Antibody Fv substitutions against a Bacillota glutathione S-transferase domain-containing protein

The site on this glutathione S-transferase domain-containing protein from Bacillota posed a mixed chemical problem. It combined several acidic side chains, two lysines and scattered hydrophobic groups with a pair of glycines that offered a binder nothing but backbone.

Target sequence: MTKLELFYKDVCPYCQKVFRFIDKYNLRDKITFTNISSNPADKDRLIEVGGSVQVPCLFIDDKPMYESSDIIEYLKNNLVK

Starting Fv: VH: QVQLVQSGAEVKKPGSSVKVSCKASGGTSIGKIISWVRQAPGQGLEWMGWINLKVGNTNYAQKFQGRVIITADESSNTAYMELNSLKSEDTAVYYCAKSELFRSPDDDDDRFYVPAIWGQGTMVTVSS VL: DIVLTQTPLSLPVSLGDQASISCRSSQSLLNDDGNTYLHWYLQKPGQSPKLLIYKVSNRVSGVPDRFSGSGSGTDFTLKISRVEAEDLGVYFCSQNFPVKRTTFGAGTKLELK

Modelled complex:
Amino acid sequence: MTKLELFYKDVCPYCQKVFRFIDKYNLRDKITFTNISSNPADKDRLIEVGGSVQVPCLFIDDKPMYESSDIIEYLKNNLVK
Amino acid sequence: QVQLVQSGAEVKKPGSSVKVSCKASGGTSIGKIISWVRQAPGQGLEWMGWINLKVGNTNYAQKFQGRVIITADESSNTAYMELNSLKSEDTAVYYCAKSELFRSPDDDDDRFYVPAIWGQGTMVTVSS
Amino acid sequence: DIVLTQTPLSLPVSLGDQASISCRSSQSLLNDDGNTYLHWYLQKPGQSPKLLIYKVSNRVSGVPDRFSGSGSGTDFTLKISRVEAEDLGVYFCSQNFPVKRTTFGAGTKLELK
């Protein structure tokens, strides 16, 4: 089963764009949500593994994918059917 | 002081392979993100790919997909680029570049990696 | 892949001139975070490239303030207010963001008339 972890922060319009897609297709139980606003260690892990603090970022089996449009395309192609 | 030291120049025949090494020296790590970029004589810079050592994944330019293999050995503090099925148009200087962590002056939380430390380059000549 | 088009390819100058180098992207470089990850490198003769400016307009430590970068969307500019001999070489724009593929412009050779 593919491990999915979505990094986000409190004030993040493009994170909300991804959340709306996730909710529209009932994908919440397939994705771990990690808020970098509330946990410095998770922010550090995002930067260390991903290479940038930018959110939203989806880790797919621990491999980073940035940009909400790419994340939504991935979710659509792999989790929606 | 961070320095990347690359292996020496090579002369190769068409159809063969070359493997260029890139070692961090001066007491620093090879880092987390290493890119390889080449420059044919009198030409511009051409990105070949990168490796993310934290994850072990790679991304290659489409032109080199299937011919390039980028690897790293953290224990020896060395990254490698292997280019297979060499042709005369592969004659170039090959650079490694280590990304460094930068931040925006206005926002300490805006942090990201950018290729910043470059090796001296390795000339690879492919001739019949 | 994103194509970066630099103009001019050759820029002859006298020392003390202002120089301006253009970089145009085939698509918007605006990321989700509102940032643009377009960078400028200088390659002096016989040397490796050196990062001058990151994220459009931010000078790397030690880069003189006569260098300035600007632009947004698809159009970017590097300016040198008063060219010095040490500024001669080839300037490359680059788009680079972690995980993604990188591209370079073809370069602009800044040279004496």

All structures and effects described here came from computation, and none from experiment. Binder residues carry H: or L: for the heavy or light chain, and target residues have no prefix. Numbering is sequential along each chain, not by an antibody scheme. Each mutant was made from the running best and compared with it.

1. L:V99I weakened predicted binding relative to the starting Fv. In CDR-L3, both valine and isoleucine lay against Pro64 and Tyr66, so the extra carbon found no new partner. Elsewhere H:Asn57 lost its contact with Lys63, suggesting that the larger side chain disturbed the fit along this strand.

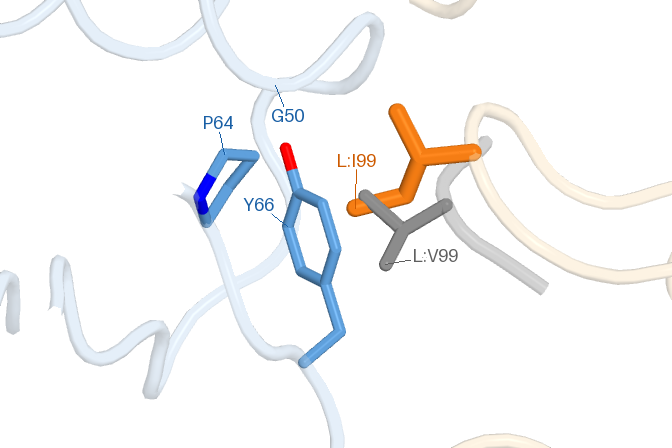
L:V99I near Gly50, Pro64 and Tyr66, with the old side chain in gray, the new one in orange and target residues in blue. Only one of the repeated predictions is pictured each time, with dashes for its possible hydrogen bonds; the discussion ignores those that don't recur across predictions.

2. With H:Y113N, computed binding went down sharply. H:Tyr113 in CDR-H3 had rested on Gly51 and shared a main-chain hydrogen bond with it, whereas the mutant could not be placed reliably on the target. Asparagine has the same backbone groups, so the loss probably came from giving up the broad tyrosine side chain.

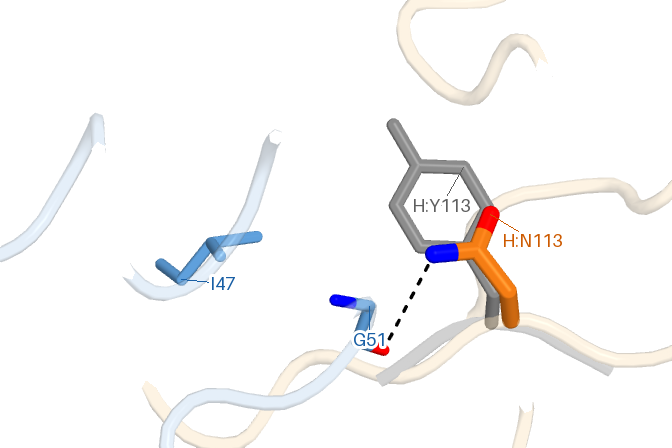
H:Y113N beside Ile47 and Gly51.

3. H:I33F outperformed the starting Fv in silico and became the running best. The CDR-H1 isoleucine had only grazed Gly51, but phenylalanine settled against it, and H:Tyr113 gained a contact with Ile47. Glycine leaves its backbone open to close approach, and fuller coverage of that surface plausibly helped.

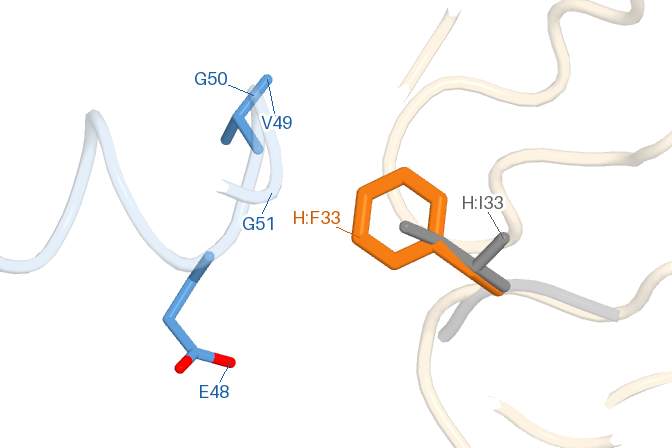
H:I33F with Glu48, Val49, Gly50 and Gly51.

4. Predicted binding was much weaker for H:L101I/L:D32T. Either residue at H:101 in CDR-H3 scarcely reached Ile47. In CDR-L1, L:Asp32 had contacted Tyr14 and Glu67 and hydrogen-bonded to both the backbone and side chain of Ser68. Threonine bonded to Tyr14 and Glu67 and removed a negative charge from beside Glu67, but lost Ser68. New links from L:Tyr37 to Ser52 and L:Lys100 to Asp70 did not compensate. The Ser68 bonds may have mattered most, although neither substitution was tested alone.

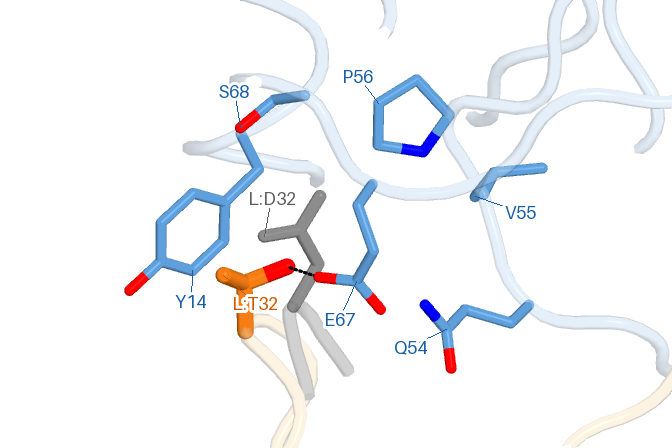
L:D32T among Tyr14, Pro56, Glu67 and Ser68.

5. H:K32H/H:F33G raised computed binding and was carried forward as the running best. H:Lys32 had formed a salt bridge with Glu48. Histidine instead hydrogen-bonded to that residue's backbone and lay across Val49, Gly50 and Gly51, while H:Gly33 made no lasting contact. L:Lys100 also gained a salt bridge with Asp70. The flat, polar imidazole seemed to take over the coverage of Gly51, perhaps using room vacated by phenylalanine, but the gain could be assigned only to the pair.

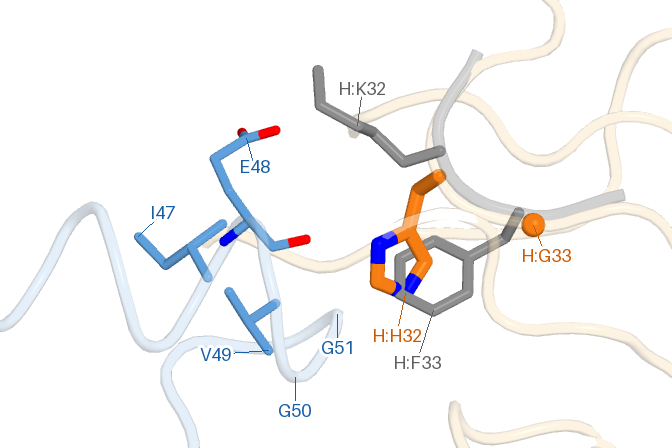
H:K32H/H:F33G along the target segment from Ile47 to Gly51.

6. H:L101A/H:F112D underperformed by a wide margin in silico. H:Leu101 had been marginal to Ile47, while H:Phe112 had pressed against Ser52, and the mutant gave no dependable complex. Trading an aromatic ring for a carboxylate at an acid-rich site was a plausible cause, though shortening the leucine could also have unsettled CDR-H3.

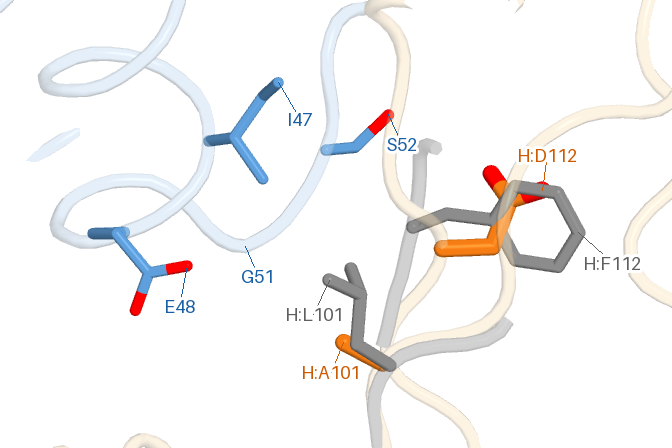
H:L101A/H:F112D laid onto the earlier design's pose, with Ile47, Glu48, Gly51 and Ser52.

7. Computed binding fell steeply with H:N52K. The CDR-H2 asparagine had hydrogen-bonded to the Val49 backbone. Lysine found no stable partner, and H:His32 lost its contacts with Val49 and Gly50. A short amide apparently reached this backbone in a way that a long, charged chain could not.

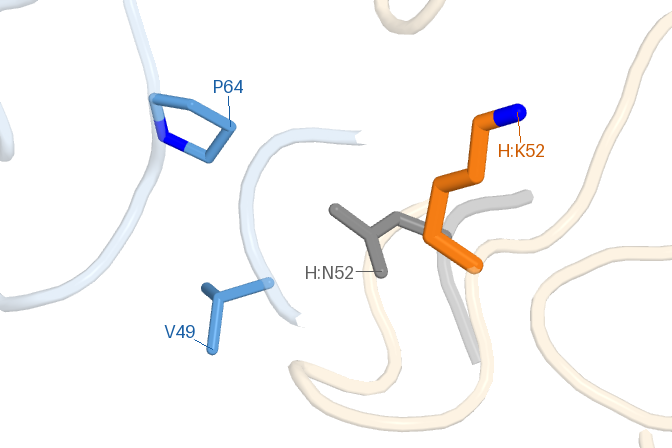
H:N52K near Val49 and Pro64.

8. H:H32K/L:D32S made predicted binding far weaker. The substitutions removed both the histidine spanning Glu48 to Gly51 and the aspartate bonded to Glu67 and Ser68. No trustworthy binding arrangement emerged, so the new contacts were unknown, and the cost could not be divided between the two positions.

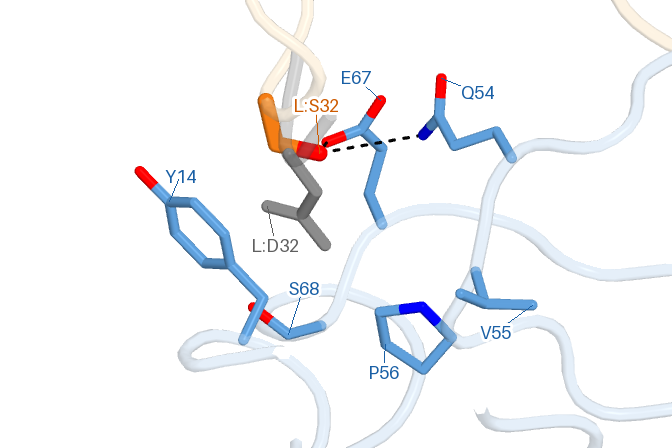
L:D32S with Tyr14, Pro56, Glu67 and Ser68.

9. For H:H32K/H:Y113L, computed binding dropped heavily. Lysine touched only Glu48, losing the histidine's hydrogen bond and its coverage of Val49 to Gly51. In the running best, H:Tyr113 contacted Ile47, Glu48 and Gly51 and also hydrogen-bonded to Glu48. Leucine kept just the Gly51 contact and main-chain bond. Both substitutions thinned the interface at the same helix end, and either or both may have been responsible.

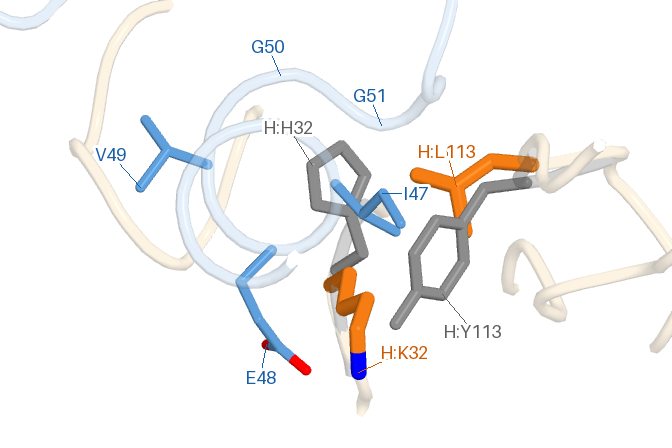
H:H32K/H:Y113L beside the stretch from Ile47 to Gly51.

10. H:L101Y/H:D109N strongly underperformed the running best in silico. H:Asp109 had formed a salt bridge with Lys43, which a neutral amide cannot reproduce, and tyrosine added bulk where leucine had merely brushed Ile47. The modelled complex was too uncertain to show which change mattered.

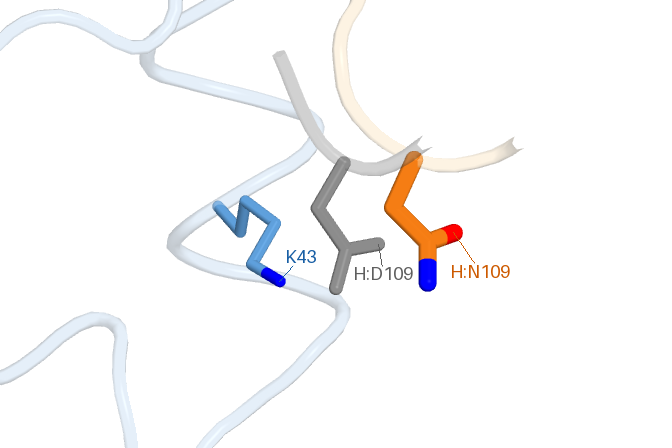
H:D109N laid onto the earlier design's pose, next to Lys43.

11. Predicted binding was weaker with H:H32V. Valine still met Gly51 but lacked the histidine's bond to the Glu48 backbone and its contacts with Val49 and Gly50. H:Lys54 also came away from Val49. This single substitution suggested that touching Gly51 was only part of the histidine's contribution, with reach and hydrogen bonding also counting.

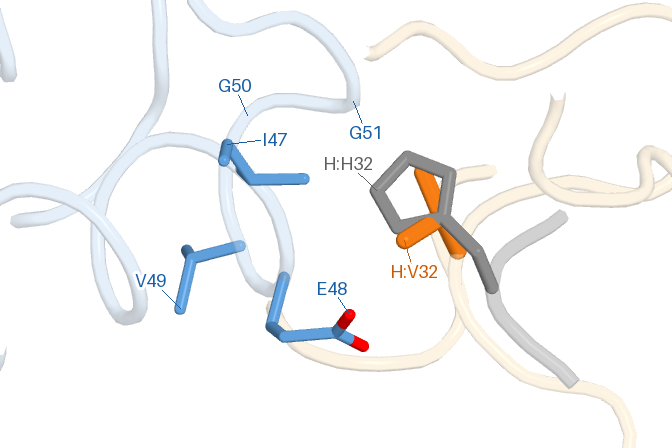
H:H32V with Ile47, Glu48, Val49, Gly50 and Gly51.

12. L:P98I sent computed binding down a long way. The CDR-L3 proline had sat against Gly51, and the isoleucine mutant had no well-defined position on the target. Proline is compact and restricts the backbone, so its replacement may have reshaped the loop or crowded the glycine.

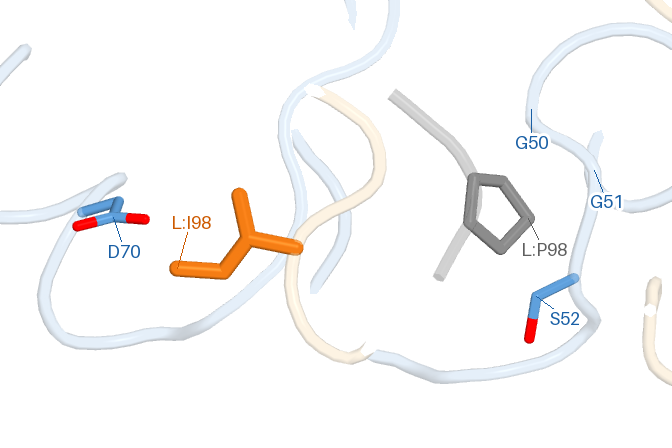
L:P98I laid onto the earlier design's pose, with Gly50, Gly51, Ser52 and Asp70.

13. H:N57K/L:N31D gave much weaker predicted binding. H:Asn57 had leaned on Lys63, and L:Asn31 had hydrogen-bonded to Gln54 and Glu67. The substitutions would put a positive charge by Lys63 and a negative one by Glu67. Repulsion at either place was a reasonable inference, but there was no reliable complex in which to check it.

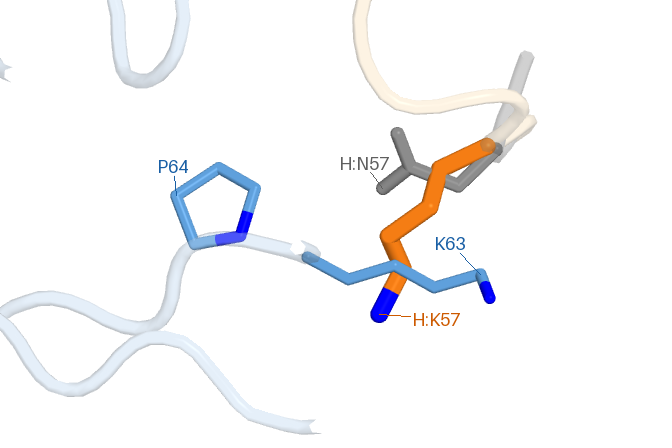
H:N57K laid onto the earlier design's pose, beside Lys63 and Pro64.

14. H:Y113Q greatly lowered computed binding. Glutamine preserved the Gly51 contact and main-chain bond but lost the tyrosine's interactions with Ile47 and Glu48. H:His32 also stopped lying across Val49 to Gly51. The backbone bond alone therefore seemed insufficient, and the tyrosine may have helped seat the histidine as well.

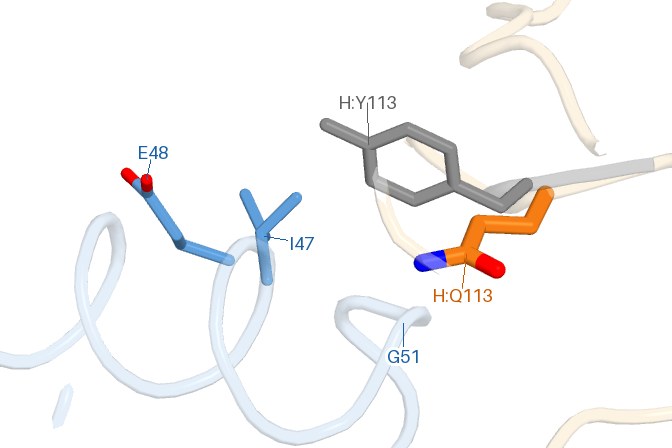
H:Y113Q near Ile47, Glu48 and Gly51.

15. In silico, H:Y113F/L:F97I underperformed severely. Phenylalanine retained the ring at H:113 but lacked the hydroxyl that presumably bonded to Glu48. Isoleucine removed the CDR-L3 ring that had covered Ser52, Gln54 and Tyr66. The mutant could not be placed with confidence, and the paired change left the value of the hydroxyl itself unresolved.

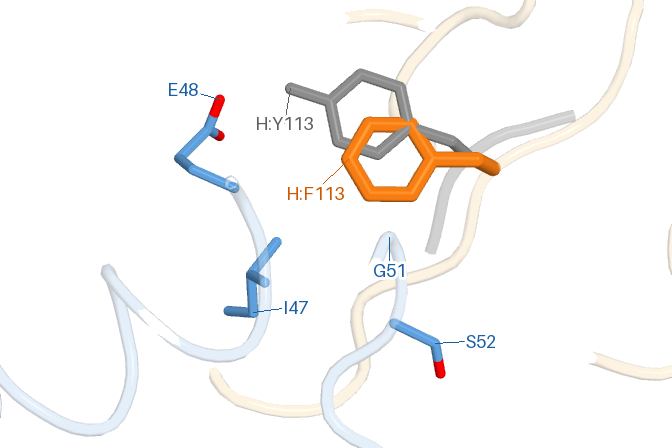
H:Y113F laid onto the earlier design's pose, with Ile47, Glu48, Gly51 and Ser52.

The best design overall was mutant 5, which differed from the start by H:K32H/H:I33G, glycine having replaced the interim phenylalanine. Its predicted binding was stronger than that of the starting Fv, and its interface was modelled with confidence.

Final Fv: VH: QVQLVQSGAEVKKPGSSVKVSCKASGGTSIGHGISWVRQAPGQGLEWMGWINLKVGNTNYAQKFQGRVIITADESSNTAYMELNSLKSEDTAVYYCAKSELFRSPDDDDDRFYVPAIWGQGTMVTVSS VL: DIVLTQTPLSLPVSLGDQASISCRSSQSLLNDDGNTYLHWYLQKPGQSPKLLIYKVSNRVSGVPDRFSGSGSGTDFTLKISRVEAEDLGVYFCSQNFPVKRTTFGAGTKLELK

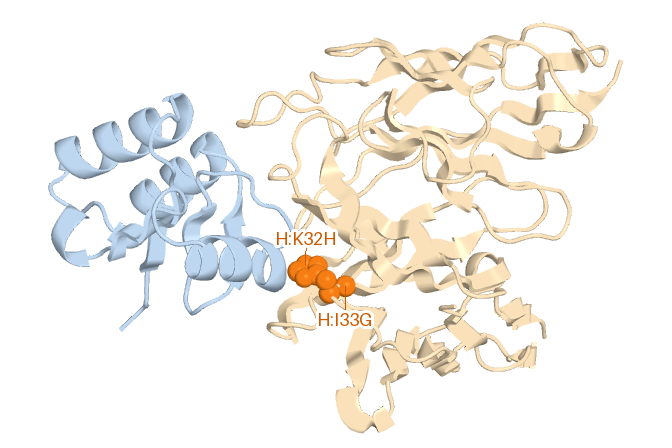
The whole final complex, with the target in pale blue, the binder in pale orange and side chains that differ from the start as orange spheres.

The predictions favored close coverage of the helix end and loop from Ile47 to Ser52, with hydrogen bonds to its exposed backbone. Single substitutions gave the clearest support to four residues: a polar ring in H:His32 (alongside H:Gly33), a short amide in H:Asn52, a broad hydrogen-bonding aromatic in H:Tyr113 and a compact, rigid L:Pro98. At L:99, valine was preferred to the larger isoleucine.

Paired substitutions argued less directly for keeping aromatic rings at H:112 and L:97 around Ser52, aspartates at H:109 and L:32 for Lys43 and Ser68 respectively, and neutral amides at H:57 and L:31. On these predictions, the changes to avoid were removing a ring from the glycine-rich patch without another to cover it, putting a long lysine where a shorter side chain bonded to backbone, and probably introducing like charges beside Lys63 or Glu67.